# A minibinder for Kinase suppressor of Ras 1

Target, Kinase suppressor of Ras 1: GHMDGGAGAAVSRALQQCGQLQKLIDISIGSLRGLRTKCSVSNDLTQQEIRTLEAKLVKYICKQQQSKLSVTPSDRTAELNSYPRFSDWLYIFNVRPEVVQEIPQELTLDALLEMDEAKAKEMLRRWGASTEECSRLQQALTCLRKVTG

Starting binder: NAIEDLINQAKDLFDELMEDVPDSKVKKVLTDKFNKAMEAAKKGPEEMQKAFEDFKDVLIKEGKNISEKLVPAIKDIFSENVSEIIDEIAKQ

Predicted structure:
Amino acid sequence: GHMDGGAGAAVSRALQQCGQLQKLIDISIGSLRGLRTKCSVSNDLTQQEIRTLEAKLVKYICKQQQSKLSVTPSDRTAELNSYPRFSDWLYIFNVRPEVVQEIPQELTLDALLEMDEAKAKEMLRRWGASTEECSRLQQALTCLRKVTG
Amino acid sequence: NAIEDLINQAKDLFDELMEDVPDSKVKKVLTDKFNKAMEAAKKGPEEMQKAFEDFKDVLIKEGKNISEKLVPAIKDIFSENVSEIIDEIAKQ
């Protein structure tokens, strides 16, 4: 759709918010990668740090979603619609690469959110997600849906 | 109003970031300076800029007690937010 002056300001503000959050997401994912690498010598404190960081990353993704949804759908640009990034979301929940490979490349986080809960669960299982992976991803989806509305 | 909305957005993100600062004394000093900068918006753009420079000075001084990567991100993010607030004040 066309952007007018009012719509342009709202989109611009949402993009700024998503970009600021993305900087924080990128830093936090770097930390998470470091912690997961060190977890080959696993202990309870490292696992606690991982869970805390995962929860924080979910909060940032929820804030990106809220910021995007504050803009009327017809006014959203392709750049704004690219947030939250599906790859970030999958990484946060430690989805195994073999499961990620089975996900259609055209599928977006928004498309998954629009599915009813039962359908989303079935698709996750078809992609080879473990029981634990499904549980984590469903809880994350439920949380994200509640924050968005 | 637009100025209040921008301030509230900045405060919300700042509060989230302060969860990453474990030292309660550092957190308190940064929070005090940040809040002073946000309140200074009521006095005008020059006062807000001065208060934010104070915040940045404390942020840099305390950087060793915060993440090496987080300090420049905080500085960049909130410089953008303050600039936007100042621009909005100038429009009114």
């Amino acid at each position: 759709g066309h952007m007018d002056g009012g719509a342009g300001a709202a989109v611009s503000r949402a993009l700024q918010q998503c970009g600021q959050l993305q900087k924080l997401i990128d830093i936090s994912i770097g930390s998470l990668r470091g912690l997961r690498t060190k977890c080959s010598v696993s202990n309870d404190l490292t696992q606690q740090e991982i869970r805390t960081l995962e929860a924080k990353l979910v909060k940032y993704i929820c804030k990106q979603q809220q910021s995007k949804l504050s803009v009327t759908p017809s006014d959203r640009t392709a750049e704004l619609n690219s947030y939250p990034r599906f790859s970030d979301w999958l990484y946060i929940f430690n989805v195994r690469p073999e499961v990620v490979q089975e996900i259609p490349q055209e599928l977006t986080l928004d498309a998954l959110l629009e599915m009813d809960e039962a359908k989303a669960k079935e698709m996750l299982r078809r992609w080879g997600a473990s029981t634990e992976e499904c549980s984590r991803l469903q809880q994350a989806l439920t949380c994200l849906r509640k924050v968005t509305g | 109003n637009a100025i209040e909305d921008l301030i509230n957005q900045a405060k919300d993100l700042f509060d989230e970031l302060m969860e990453d600062v474990p030292d309660s004394k550092v957190k308190k000093v940064l929070t005090d300076k940040f809040n002073k900068a946000m309140e200074a918006a009521k006095k005008g753009p020059e006062e807000m800029q001065k208060a934010f420079e104070d915040f940045k000075d404390v942020l840099i001084k305390e950087g060793k007690n915060i993440s090496e990567k987080l300090v420049p991100a905080i500085k960049d993010i909130f410089s953008e937010n303050v600039s936007e607030i100042i621009d909005e004040i100038a429009k009114q």

All structures and binding effects here were computed, and only experiments could confirm them.

## Helices 1 and 4 against the target

The first step made L13Q/E84Y in the starting binder, and predicted binding was far weaker. Binder L13, on helix 1, had rested against target L24, whereas the glutamine hydrogen-bonded to target Q20. On helix 4, Y84 lay against target Q16 but gave up the glutamate's hydrogen bond to it and its salt bridge to target R13. Either the lost hydrophobic contact or the lost polar ones could have mattered.

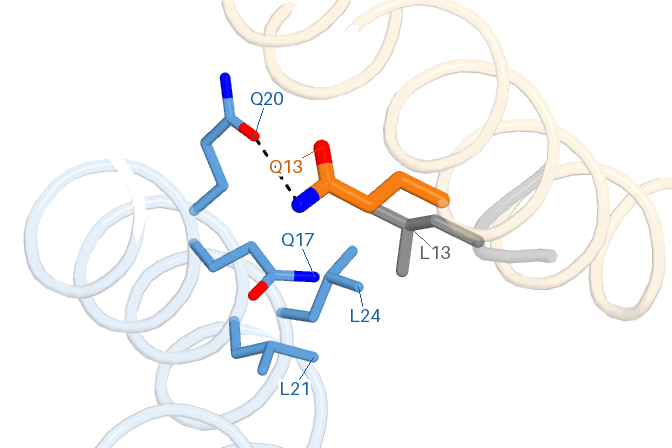
Binder L13Q near target Q20 and L24, with the old side chain gray, the new one orange and target residues blue. The close-ups each come from a single predicted structure, whose polar contacts are dashed; the text follows the consensus of the predictions, so the two can differ.

With E16Q/N81Y, again in the starting binder, computed binding dropped sharply. Binder E16 had paired with target K59, and binder N81 had hydrogen-bonded to target Q20. The variant could not be placed reliably on the target, so its new contacts were unknown.

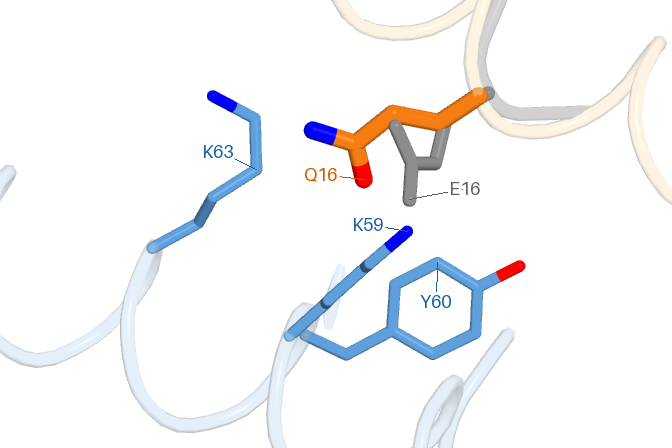
Binder E16Q beside target K59, Y60 and K63.

L13F/E84P gave a much poorer predicted binder, also without a dependable structure for the complex. Phenylalanine may have been too bulky where leucine met target L24. Proline removed the charge that paired with target R13, and it also tends to disrupt helices.

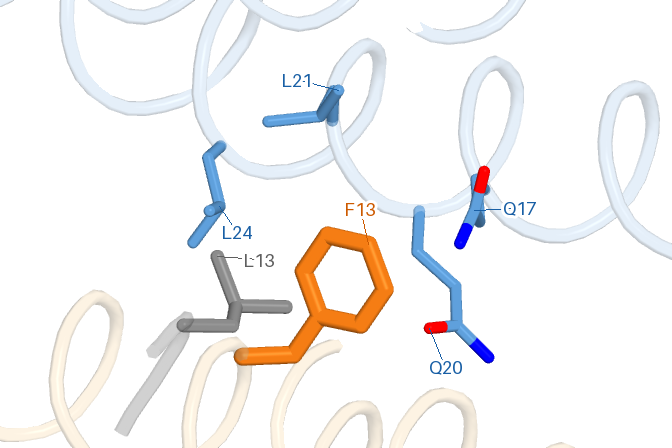
Binder L13F among target Q17, Q20, L21 and L24.

Next came E19A/E80M, which the model made far less likely to bind. Binder E19 had formed a salt bridge with target K59, while binder E80 paired with target K23 and hydrogen-bonded to target Q20. No clear binding mode emerged, but removing acids opposite these lysines plausibly cost electrostatic attraction.

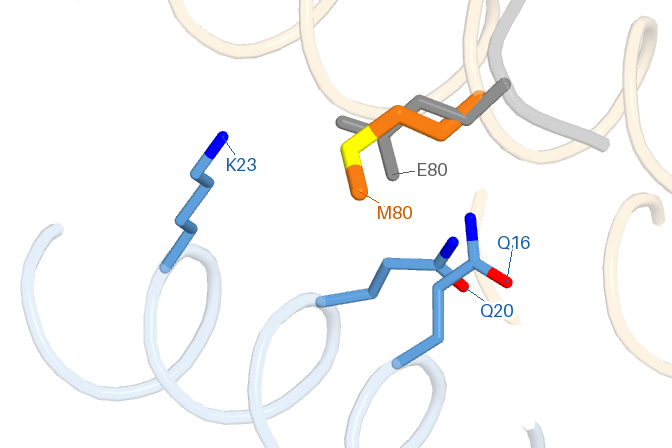
Binder E80M with target Q16, Q20 and K23.

The L13A/I77M variant was predicted to bind much worse, so the start remained the best design so far. Binder L13 and I77 had converged on target L24 from different helices. The variant's placement was uncertain, though shrinking one side chain and reshaping the other could have undone that hydrophobic cluster.

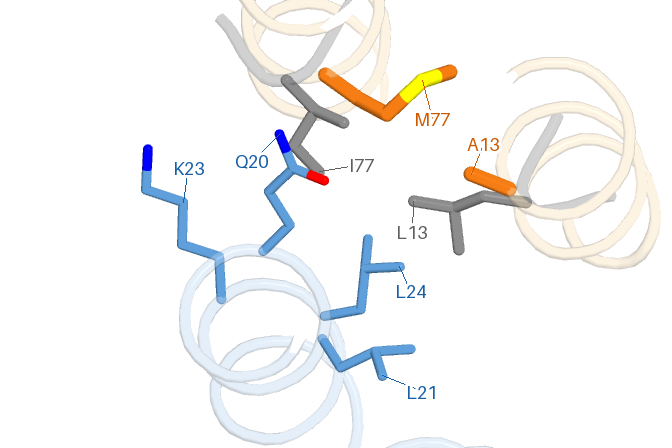
Binder I77M and L13A, laid onto the earlier design's pose, near target Q20, L21, K23 and L24.

L13M/L17A made predicted binding stronger and was carried forward. Both binder leucines had leaned on target L24. A17 still did, while M13 settled against target Q20 and L21. Nearby, binder E16 gained a salt bridge to target K63 and a backbone hydrogen bond to target Y60. A flexible methionine with a smaller neighbour may have let helix 1 seat better, although neither mutation was tested alone.

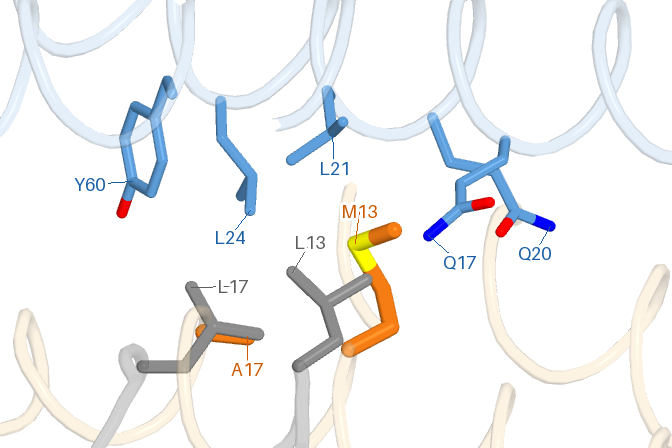
Binder L13M and L17A facing target Q20, L21, L24 and Y60.

## The target's basic patch around K59 and K63

When L6Q/E16R was added to this new best design so far, computed binding went down. Binder R16 kept the contact with target Y60, but lost the salt bridges to target K59 and K63 and put a positive charge near the latter, probably a repulsive arrangement. Binder E19 also lost its pairing with target K59, and binder Q6 only grazed target R13, where leucine had packed.

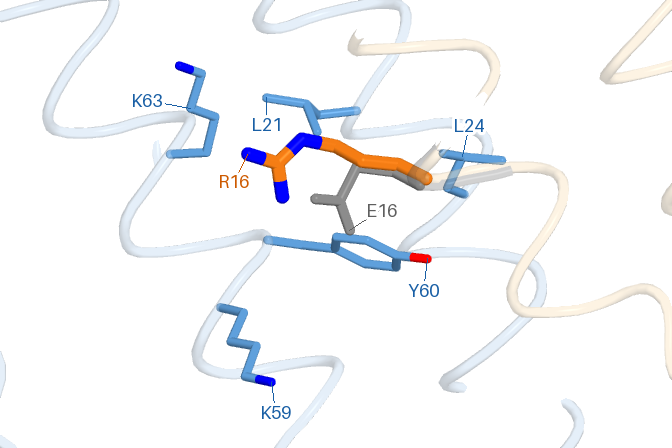
Binder E16R near target K59, Y60 and K63.

E16I/D20N left predicted binding about the same and was not kept. Binder I16 exchanged salt bridges for packing against target L21, Y60 and K63. Binder N20 replaced the salt bridge to target K56 with hydrogen bonds to target K56 and Y60. The new contacts apparently made up for the lost charges.

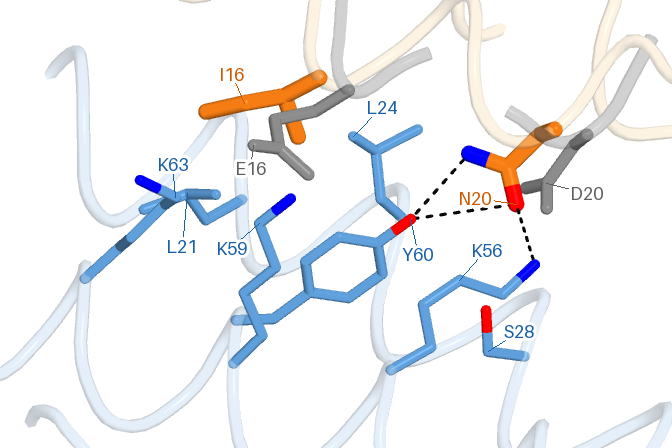
Binder E16I and D20N with target L21, K56, K59, Y60 and K63.

The next step, E16R/A73V, produced a far poorer predicted binder with no trustworthy placement. Arginine again removed the acid facing target K59 and K63, so repulsion was a reasonable suspect. Binder A73 had only brushed target I27, but valine is bulkier and less favourable in a helix, and may have contributed.

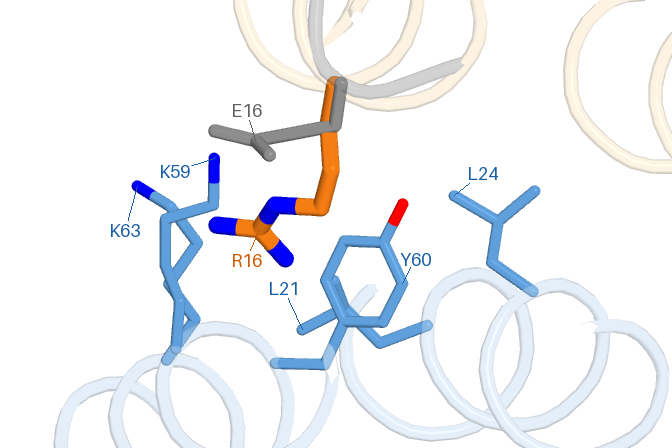
Binder E16R, superposed on the earlier design's pose, beside target K59, Y60 and K63.

## Helix 4 along the target's Q16 to I27 face

After L70M/E84I, computed binding was essentially unchanged, and the pair was set aside. Binder M70 packed against target L24 and I27, which leucine had scarcely reached. Binder I84 touched target Q16 without the former hydrogen bond. These changes may have cancelled, or each may have mattered little.

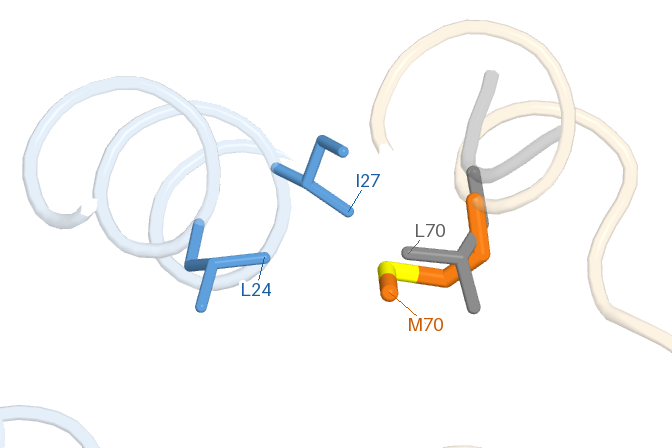
Binder L70M next to target L24 and I27.

E80D/N81F was predicted to bind far worse. Binder E80 had hydrogen-bonded to target Q20, and the shorter aspartate hardly reached it. Binder F81 lay against that glutamine, but a phenyl ring could not replace the asparagine's hydrogen bonds to target Q16 and Q20. This suggested that the glutamines needed polar partners of suitable reach here.

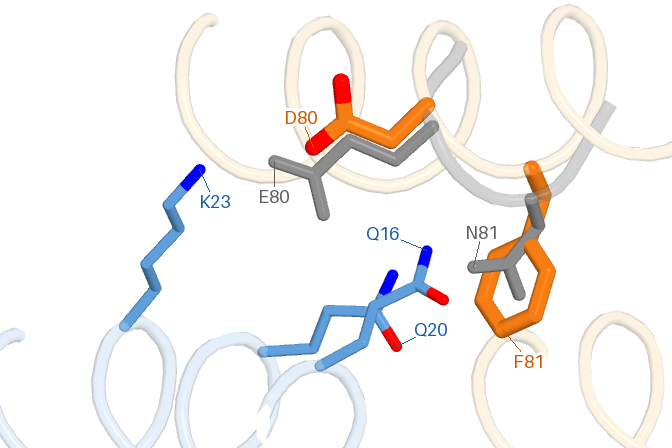
Binder E80D and N81F opposite target Q16, Q20 and K23.

With E19G/L70I, predicted binding was weaker. Binder G19 lost the salt bridge to target K59 and made no lasting contact in its place, while binder I70 merely skimmed target I27. The missing charge pair was a plausible cause, as was glycine's tendency to loosen a helix.

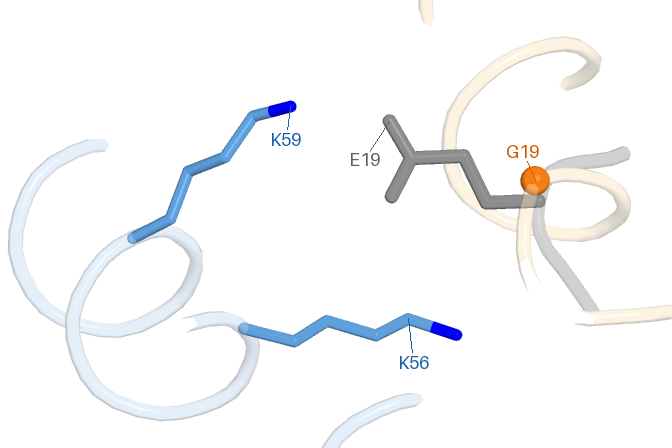
Binder E19G near target K56 and K59.

## Helix 1 from target R13 to Y60

Q9D/E84S yielded a better predicted binder, which became the best design so far. Binder Q9 had simply rested on target R13, whereas D9 formed a salt bridge with it and a hydrogen bond to target Q17. Binder S84 preserved the hydrogen bond to target Q16 with a smaller side chain. The new charge pair offered the likeliest explanation, but the serine's share could not be separated.

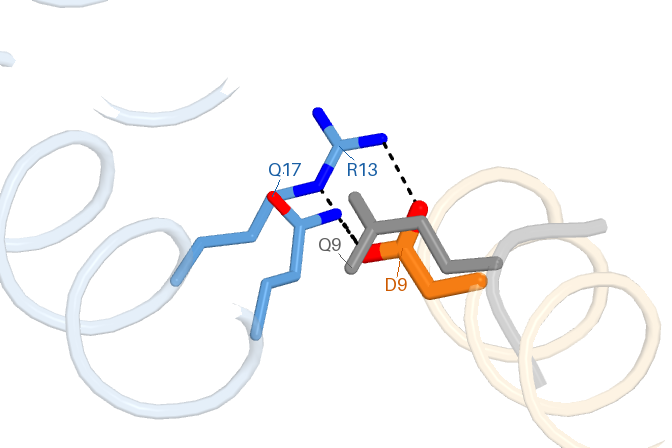
Binder Q9D with target R13 and Q17.

On that background, E16Y/K75S was about as likely to bind, by the model, and was not retained. Binder Y16 spread across target L21, K59, Y60 and K63, with a backbone hydrogen bond to Y60. As with isoleucine, packing seemed to substitute for the glutamate's salt bridges. Binder position 75 had no persistent contact with the target before or after.

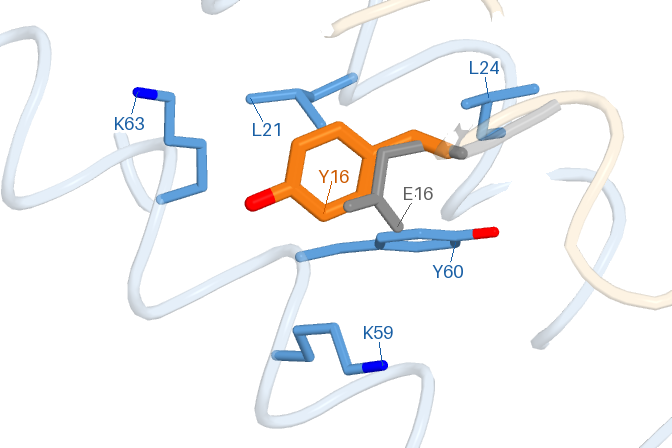
Binder E16Y among target L21, K59, Y60 and K63.

D5S/L70F made no appreciable difference to computed binding, and the best design so far stood. Binder position 5 stayed at the fringe of target R13, and binder F70, despite its size, made only glancing contact with target I27. Both positions appeared peripheral.

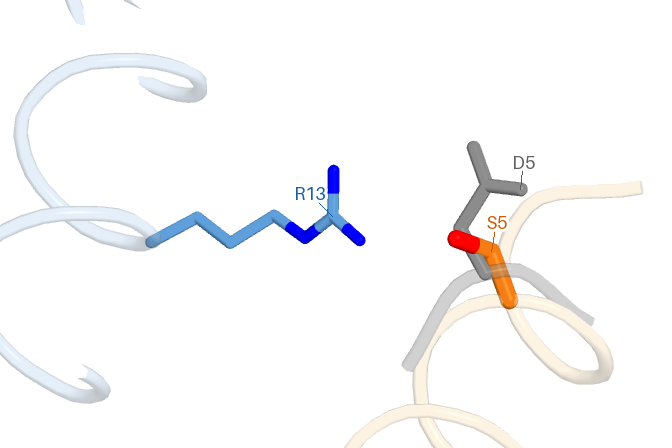
Binder D5S beside target R13.

With M13Y/E16M, computed binding fell steeply. Binder Y13 kept the methionine's contacts with target Q20 and L21 and added target Q17. Binder M16 lost the salt bridges but lay against target L21, L24, Y60 and K63. These contacts did not explain so large a drop. Since position 16 had accepted other uncharged residues, suspicion fell more on the ring at 13.

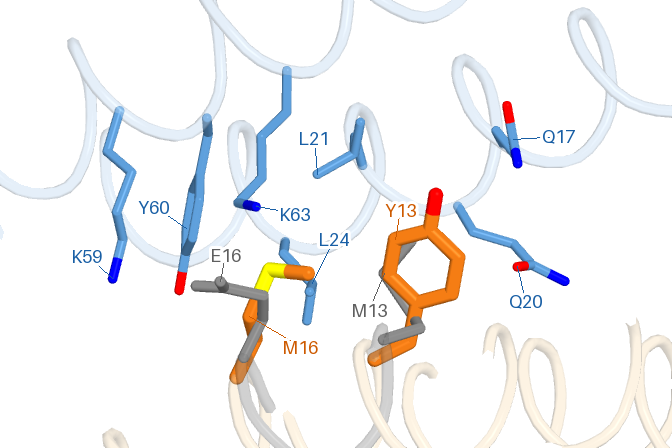
Binder E16M and M13Y facing target Q17, Q20, L21, L24, Y60 and K63.

## The whole interface

The best design overall carried Q9D/L13M/L17A/E84S and was predicted to bind far better than the start, with a confidently modelled interface.

Final binder: NAIEDLINDAKDMFDEAMEDVPDSKVKKVLTDKFNKAMEAAKKGPEEMQKAFEDFKDVLIKEGKNISEKLVPAIKDIFSENVSSIIDEIAKQ

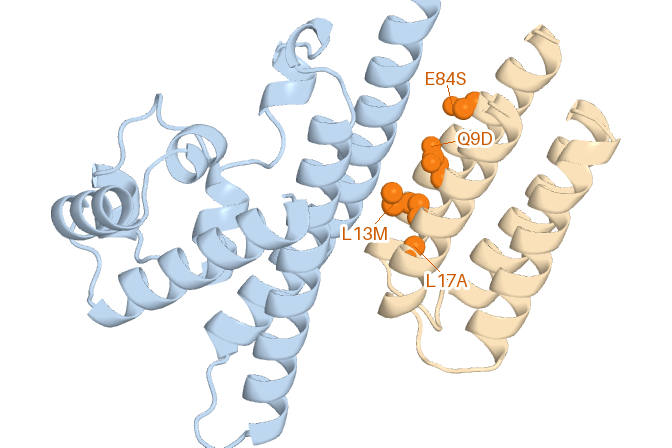
The final complex, with the target pale blue, the binder pale orange and side chains changed from the start as orange spheres.

The predictions favoured a nonpolar centre flanked by acidic and hydrogen-bonding groups. In the centre, they preferred binder methionine 13 against target Q20 and L21, together with alanine 17, and retained isoleucine 77 against target Q20, K23 and L24. Along helix 1, binder acids at 9, 16, 19 and 20 met target R13, K63, K59 and K56. Position 16 also accepted isoleucine or tyrosine, the former alongside asparagine at 20. On helix 4, binder E80 and N81 supplied hydrogen bonds to target Q20, and serine at 84 sufficed for target Q16.

Mutations at binder positions 5, 70 and 75 brought no predicted gain. The model disfavoured variants with an aromatic residue, glutamine or alanine at 13, arginine at 16, no acid at 19, a replacement for glutamate at 80, or a ring at 81. Because every mutation came with a partner, these preferences remained inferences about individual positions.